Designing a minibinder for a Reelin domain-containing protein

The surface this binder covers belongs to a Reelin domain-containing protein from Pieris macdunnoughi. It combines a hydrophobic strand near the N terminus, arginine-bearing loops at either end of that strand, and a patch rich in aromatic rings. All structures and effects on binding described here are computed predictions, not measurements.

Target sequence: MISRLVVLFLLYWRHRTQPLSTIPYRFVASSAMYRPGMRITVSIEGVDTFKGFFIQARSVETNDWIGAWEKTPNTTVHPECSSVTHADPRDKSRATLVWRSPQHTHGRVYFTGTILKNYGTFWSNLIADAPQDPADLQIIG

Starting binder, 63 residues: LSKEMRESMEAAKEALGPEAEVLAVFYDPEEDIWYFIVQFPGEEAEMARVKEEGDIDYVMMGP

The two are predicted to dock like this:
Amino acid sequence: MISRLVVLFLLYWRHRTQPLSTIPYRFVASSAMYRPGMRITVSIEGVDTFKGFFIQARSVETNDWIGAWEKTPNTTVHPECSSVTHADPRDKSRATLVWRSPQHTHGRVYFTGTILKNYGTFWSNLIADAPQDPADLQIIG
Amino acid sequence: LSKEMRESMEAAKEALGPEAEVLAVFYDPEEDIWYFIVQFPGEEAEMARVKEEGDIDYVMMGP
């Protein structure tokens, strides 16, 4: 049996994240606060298409990965880092993702990630916008 | 896929160094290429590609 030789060549091509101001998508979450076992919807929509996304959920308080994504036929979930990605790299005009909060905690969550329009064109370090809800600001506790 | 993704992430981290953070991983089945979005401290996020060809893995940042 011939051992495989794995050689990694690092080639840097100056494909950098696009300026946030150029993003052609809406990246939104239905809430930034969670109760135990709560579902939050996270969506990506726009007039442009995108080929993929990689979204994580993190606690505002600890910055740890939290919660889990509900699996759908159109997504792949990575529970080890509370992440969800597309299952199919074909062009999409929208994605709707459902996140479930931890069973025993409450707090604030933010959804961060990358949207890939195509090779070389992507927006990273995004944070989903959440709607203002004054009543939800007083539920913690 | 989960195991292949984990192995590809580890190879990318070794090639890029321990200070690089992997922000996203994508796979293109038509090209059989892994795309990584990576970020070094104080830098903007950048795209890297990893392609296995024969006994050699390539990490490529362009076409």

Every swap is made in the binder, and each mutant is compared with the reference, the best design so far.

1. Problem: Loop residue Phe40 has no steady target contact, while Tyr58 in strand 4 rests against target Phe9. What does F40D+Y58R do? Solution: It is predicted to weaken binding, and no reliable pose emerges. Losing the aromatic pairing could be responsible, as could disturbing the binder's fold at position 40.

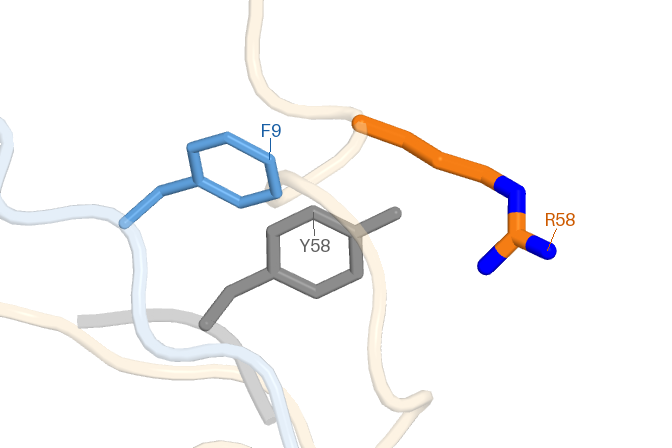
Y58R beside target Phe9, overlaid on the earlier pose, with the old side chain gray, the new one orange and target residues blue. Dashes in these pictures mark polar contacts in a single prediction; only those that persist from model to model count as bonds in the text.

2. Problem: Neither loop residue Asp55 nor Val59 in strand 4 touches the target consistently. How does D55Q+V59L fare? Solution: Predicted binding is about unchanged. Leu59 reaches target Phe9, but the pose shifts and contacts with target Thr114 and Tyr119 lapse, perhaps cancelling the gain.

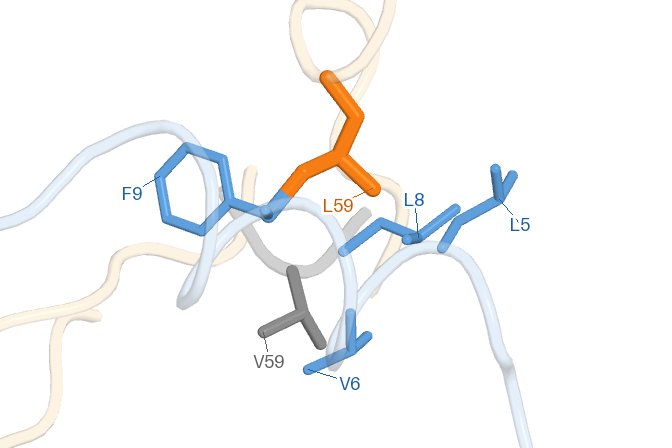
V59L near target Leu8 and Phe9, with the old binder overlaid on the new pose.

3. Problem: Glu52 in strand 3 has no regular partner, and Met60 in strand 4 only grazes target Trp13. What follows from E52K+M60Y? Solution: The predicted effect is large and positive, and this mutant becomes the reference. Tyr60 lies against target Phe9, and binder Asp55 gains a backbone hydrogen bond with target Leu5. Lys52 sits near the like charge of target Arg4, hardly an obvious benefit. Better seating along the target's strand may explain the gain, but neither swap is tested alone.

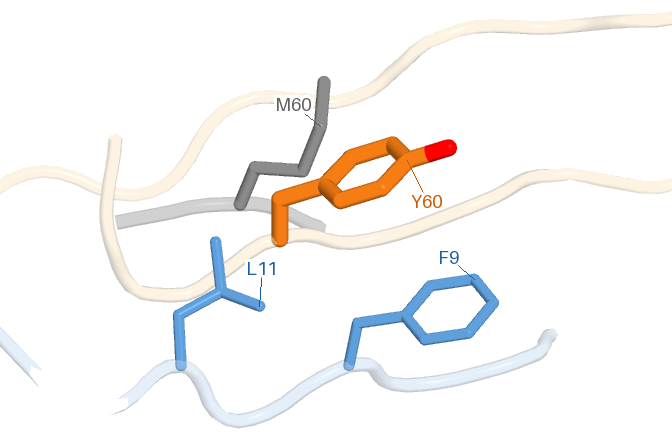
M60Y with target Phe9 and Leu11.

4. Problem: Phe26 in strand 1 nestles among target Phe53, Phe54, His86, Thr114 and Leu116. Val59 now bonds through its backbone to target Val7 and Phe9 and touches Leu8. What about F26N+V59M? Solution: This is predicted to weaken binding greatly, leaving the placement uncertain. A small polar asparagine probably fills the ring's pocket poorly, though Met59 may contribute.

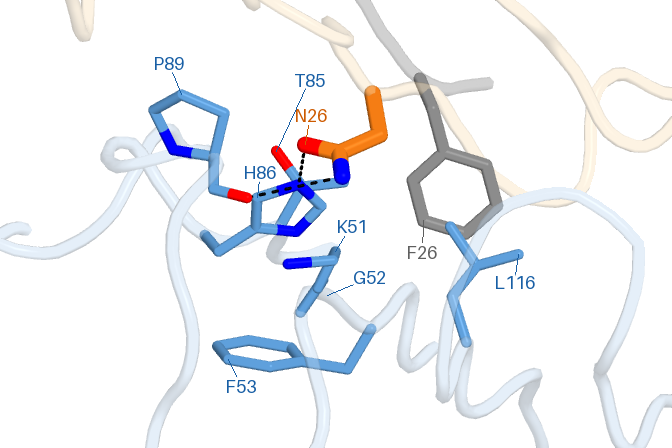
F26N among target Phe53, His86 and Leu116.

5. Problem: Phe26 occupies that pocket, and Gln39 in strand 2 hydrogen-bonds to target Asn125. Where does F26I+Q39I lead? Solution: The predicted effect is strongly negative, with no dependable pose. Isoleucine is hydrophobic but lacks a flat ring, and at position 39 its side chain cannot hydrogen-bond. Either loss could matter.

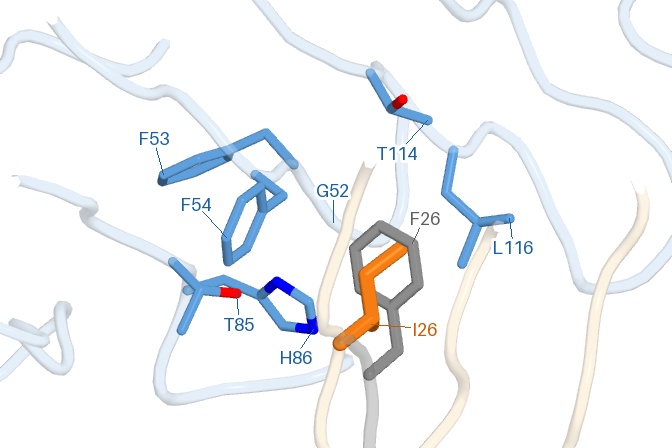
F26I among target Phe53, Phe54, His86 and Leu116.

6. Problem: With the same pocket contacts and hydrogen bond in the reference, what does F26L+Q39L do? Solution: It too is predicted to weaken binding greatly, without a settled pose. Moving the side chain's branch point rescues nothing, suggesting that the ring, the amide or both are needed.

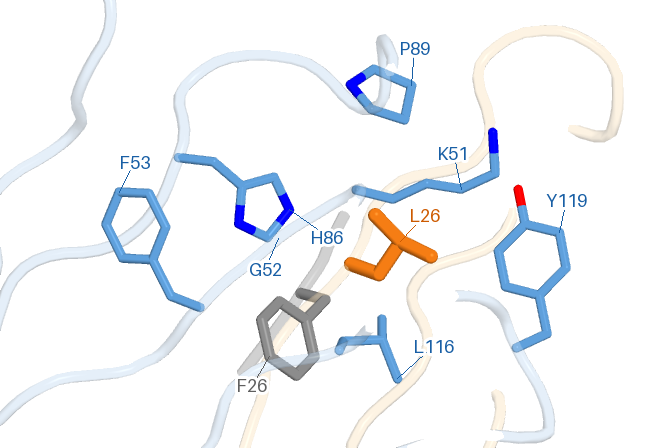
F26L near target Phe53, His86 and Leu116.

7. Problem: Ala12 in the helix makes no lasting target contact, and Ile56 in strand 4 touches target Leu5. What comes of A12L+I56V? Solution: The pair is predicted to strengthen binding and becomes the reference. Val56 touches both Leu5 and Val7 of the target and makes a backbone hydrogen bond to its Arg4. The smaller side chain may let the strands sit closer, while Leu12, still without a target contact, could help within the binder.

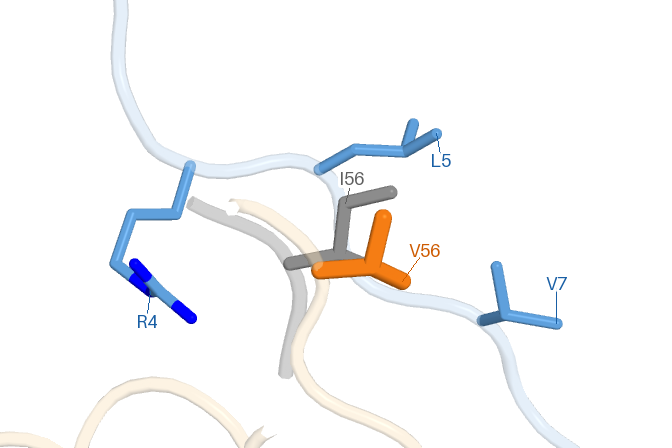
I56V beside target Arg4, Leu5 and Val7.

8. Problem: Ser8 in the helix has no steady partner. Asp57 in strand 4 forms a salt bridge with target Arg4 and backbone bonds with Leu5 and Val7. How does S8A+D57V compare? Solution: The predicted effect is neutral. Ala8 gains no contact, and Val57 loses the salt bridge but keeps the backbone bonds, which seem to matter more than the charge.

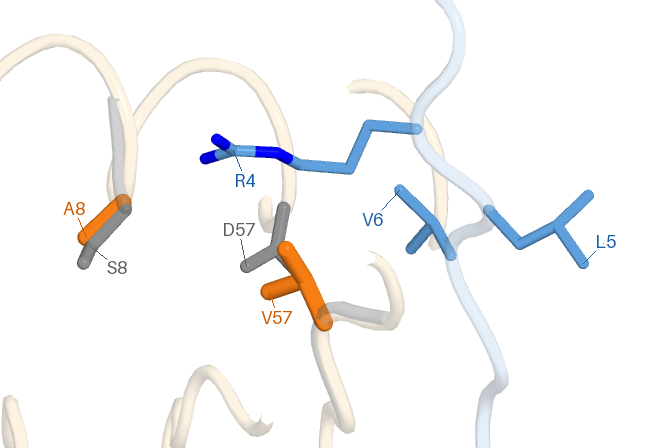
D57V and S8A, with target Arg4, Leu5 and Val6.

9. Problem: In strand 1, Leu23 brushes target Phe54, Ser124 and Asn125, and Asp28 leans on target Tyr119. What does L23K+D28R bring? Solution: It is predicted to weaken binding. Lys23 hydrogen-bonds to Asn125 and Arg28 still touches Tyr119, but binder Glu43 loses its salt bridge to target Arg16. Added positive charge may suit this arginine-bearing surface poorly.

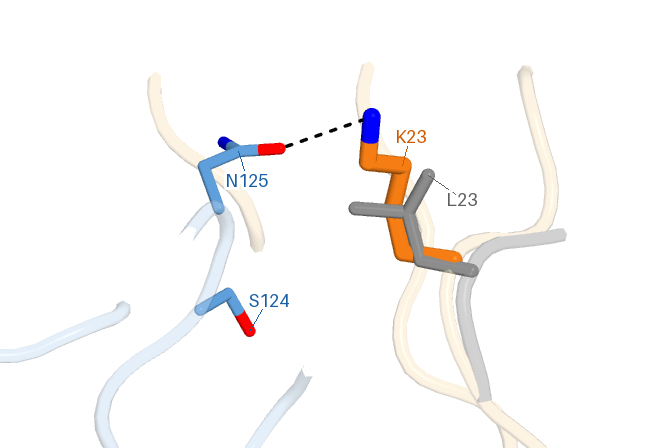
L23K near target Ser124 and Asn125.

10. Problem: In the helix, Met5 skims target His78 and Leu16 rests on target Leu8. What happens with M5N+L16K? Solution: The predicted effect is sharply negative. Asn5 has no steady contact, and Lys16 still reaches Leu8 but brings its charge near target Arg14. Binder Glu14 and Ala15 lose their hold on the target's strand, so the helix may be seated less well.

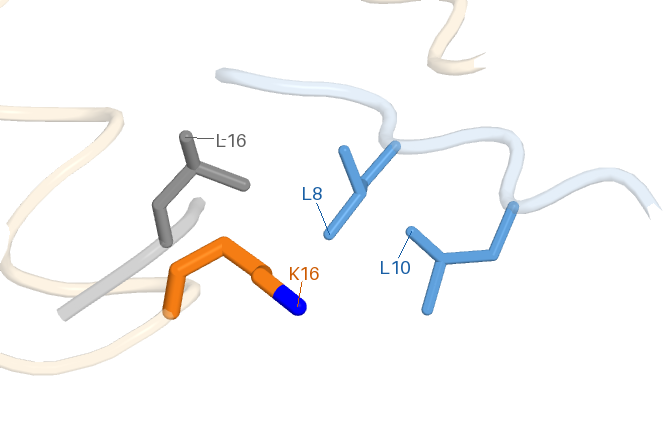
L16K beside target Leu8 and Leu10.

11. Problem: Phe26 fills its pocket, and loop residue Glu43 pairs with target Arg16. What is the result of F26W+E43A? Solution: Predicted binding holds about level. Trp26 keeps only target His86 and Leu116 as partners, and Ala43 gives up the salt bridge. Set against the other swaps at position 26, this suggests that an aromatic ring suits the pocket.

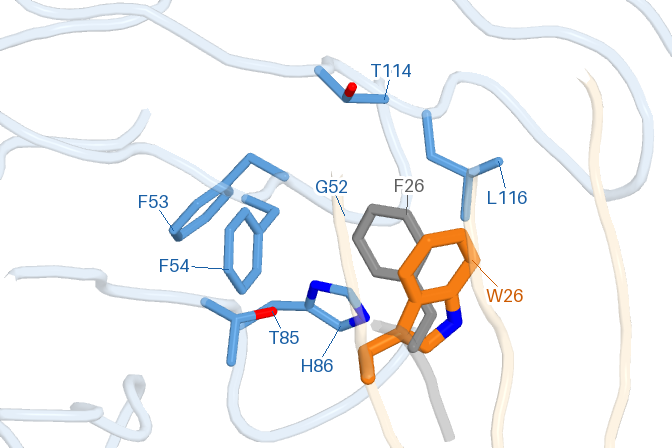
F26W among target Phe53, Phe54, His86 and Leu116.

12. Problem: Leu16 touches target Leu8, while loop residue Ala45 lies against target Thr17 and bonds to its backbone. How does L16I+A45E turn out? Solution: It is predicted to weaken binding severely, and no trustworthy pose is found. Glutamate may crowd the close approach to Thr17, or the helix may depend on leucine's particular shape.

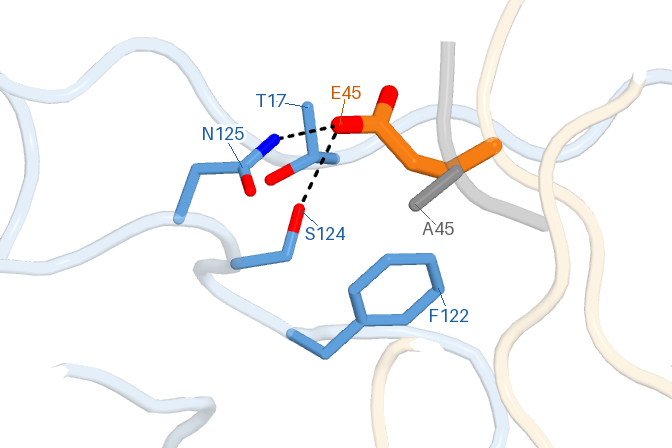
A45E with target Thr17, Phe122 and Asn125.

13. Problem: Leu23 lightly touches target Phe54, Ser124 and Asn125, and loop residue Glu44 grazes target Arg16 and Thr17. What does L23W+E44D do? Solution: The predicted effect is large and negative, with the pose unresolved. Such light contacts do not explain it, though tryptophan may fit poorly where leucine sits.

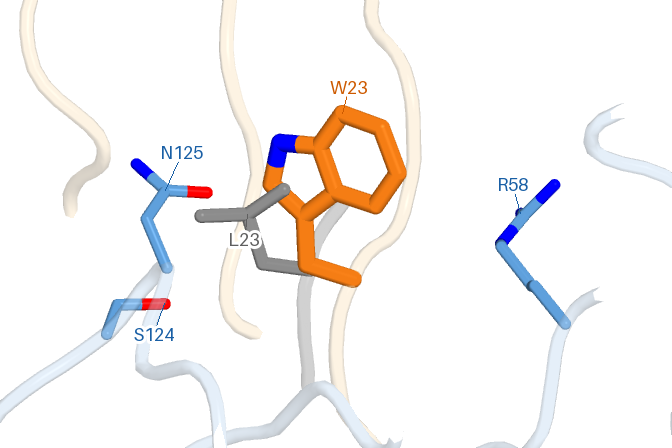
L23W near target Arg58, Ser124 and Asn125.

14. Problem: Asp57 pairs with target Arg4 and the backbone of Leu5 and Val7, and Tyr60 lies against target Phe9. What follows from D57Y+Y60G? Solution: Predicted binding hardly changes. Tyr57 keeps the backbone bonds and touches target Arg4 and Val6, while Gly60 scarcely reaches Phe9. Binder Glu10 now forms a salt bridge with Arg4. Either these gains compensate, or Tyr60's ring matters less than mutant 3 suggests.

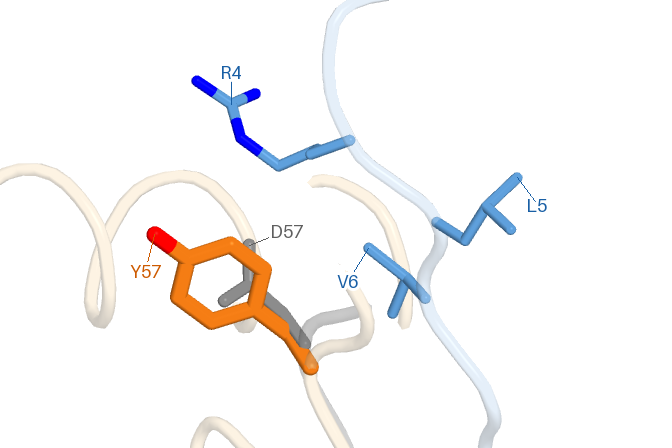
D57Y beside target Arg4, Leu5 and Val6.

15. Problem: Loop residue Gly54 makes a backbone hydrogen bond to target Arg4, and Tyr60 touches target Phe9. How does G54Y+Y60V fare? Solution: It is predicted to weaken binding greatly, and the placement becomes unreliable. Since position 60 accepts glycine in mutant 14, suspicion falls on position 54, where the loop may need glycine's flexibility, although Val60 is not cleared.

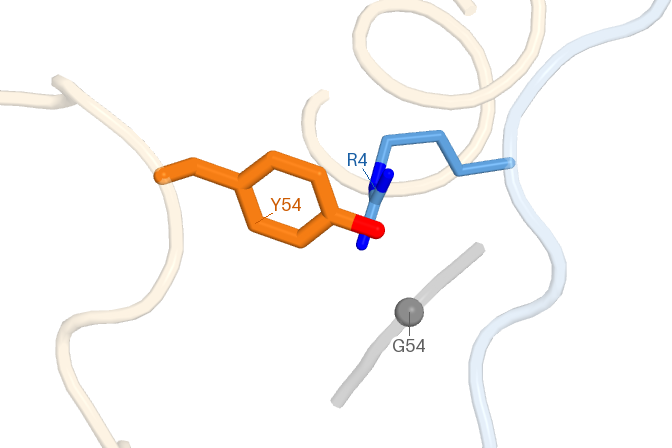
G54Y near target Arg4, with the mutant overlaid on the earlier pose.

16. Problem: Leu23 brushes target Phe54, Ser124 and Asn125. Met47 in strand 3 bonds to the backbone of target His15 and touches His15, Tyr119 and Phe122. What comes of L23E+M47L? Solution: The predicted effect is strongly negative. Leu47 keeps those partners and Glu23 remains peripheral, while the binder's Glu43 loses target Arg16 and its Val56 loses target Val7. The cause is unclear, but every mutant replacing Leu23 fares worse, hinting at a role in the binder's own packing.

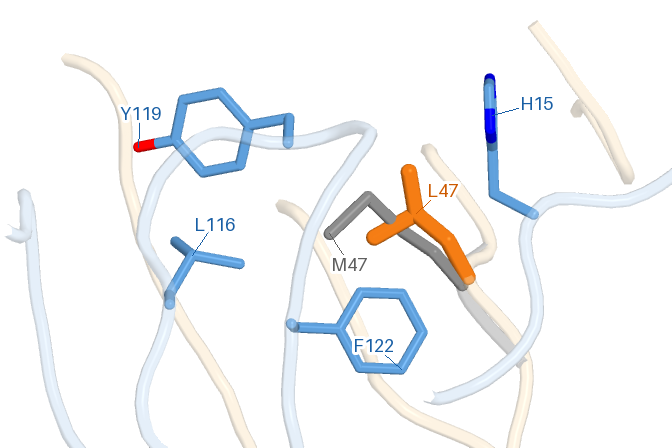
M47L among target His15, Tyr119 and Phe122.

The best design is mutant 7, which carries A12L+E52K+I56V+M60Y. It has a confidently modelled interface and is predicted to bind far better than the start.

Final binder: LSKEMRESMEALKEALGPEAEVLAVFYDPEEDIWYFIVQFPGEEAEMARVKKEGDVDYVYMGP

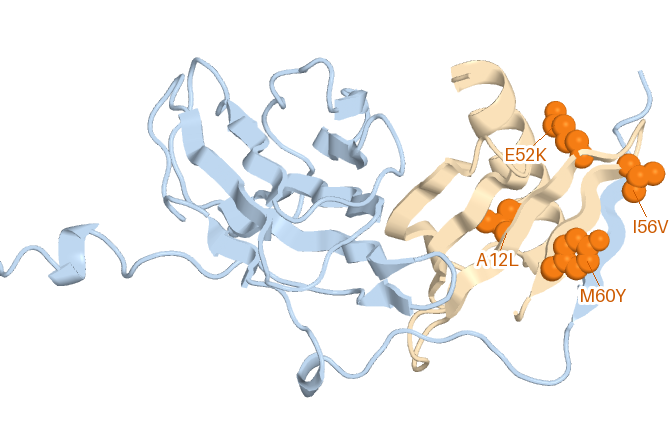
The final complex, with the target pale blue, the binder pale orange and side chains that differ from the start as orange spheres.

What does this target want? The predictions favor a binder strand paired backbone to backbone with target Leu5 through Leu11, with compact Val56 against target Leu5 and Val7 and aromatic Tyr58 against Val7 and Phe9. Positions 57 and 60 accept quite different side chains, at least in some pairings. The models also favor an aromatic ring at binder position 26, leucines at 16 and 23, hydrophobic Met47 against target Tyr119 and Phe122, the amide of Gln39 facing target Asn125, and acidic Glu46 beside target Arg14 and Arg16.

The predictions argue against nonaromatic residues at binder position 26, bulk at Ala45 or Gly54, and positive charge at 16, 58 or the 23 and 28 pair. Because every swap comes with a partner, each of these preferences remains an inference.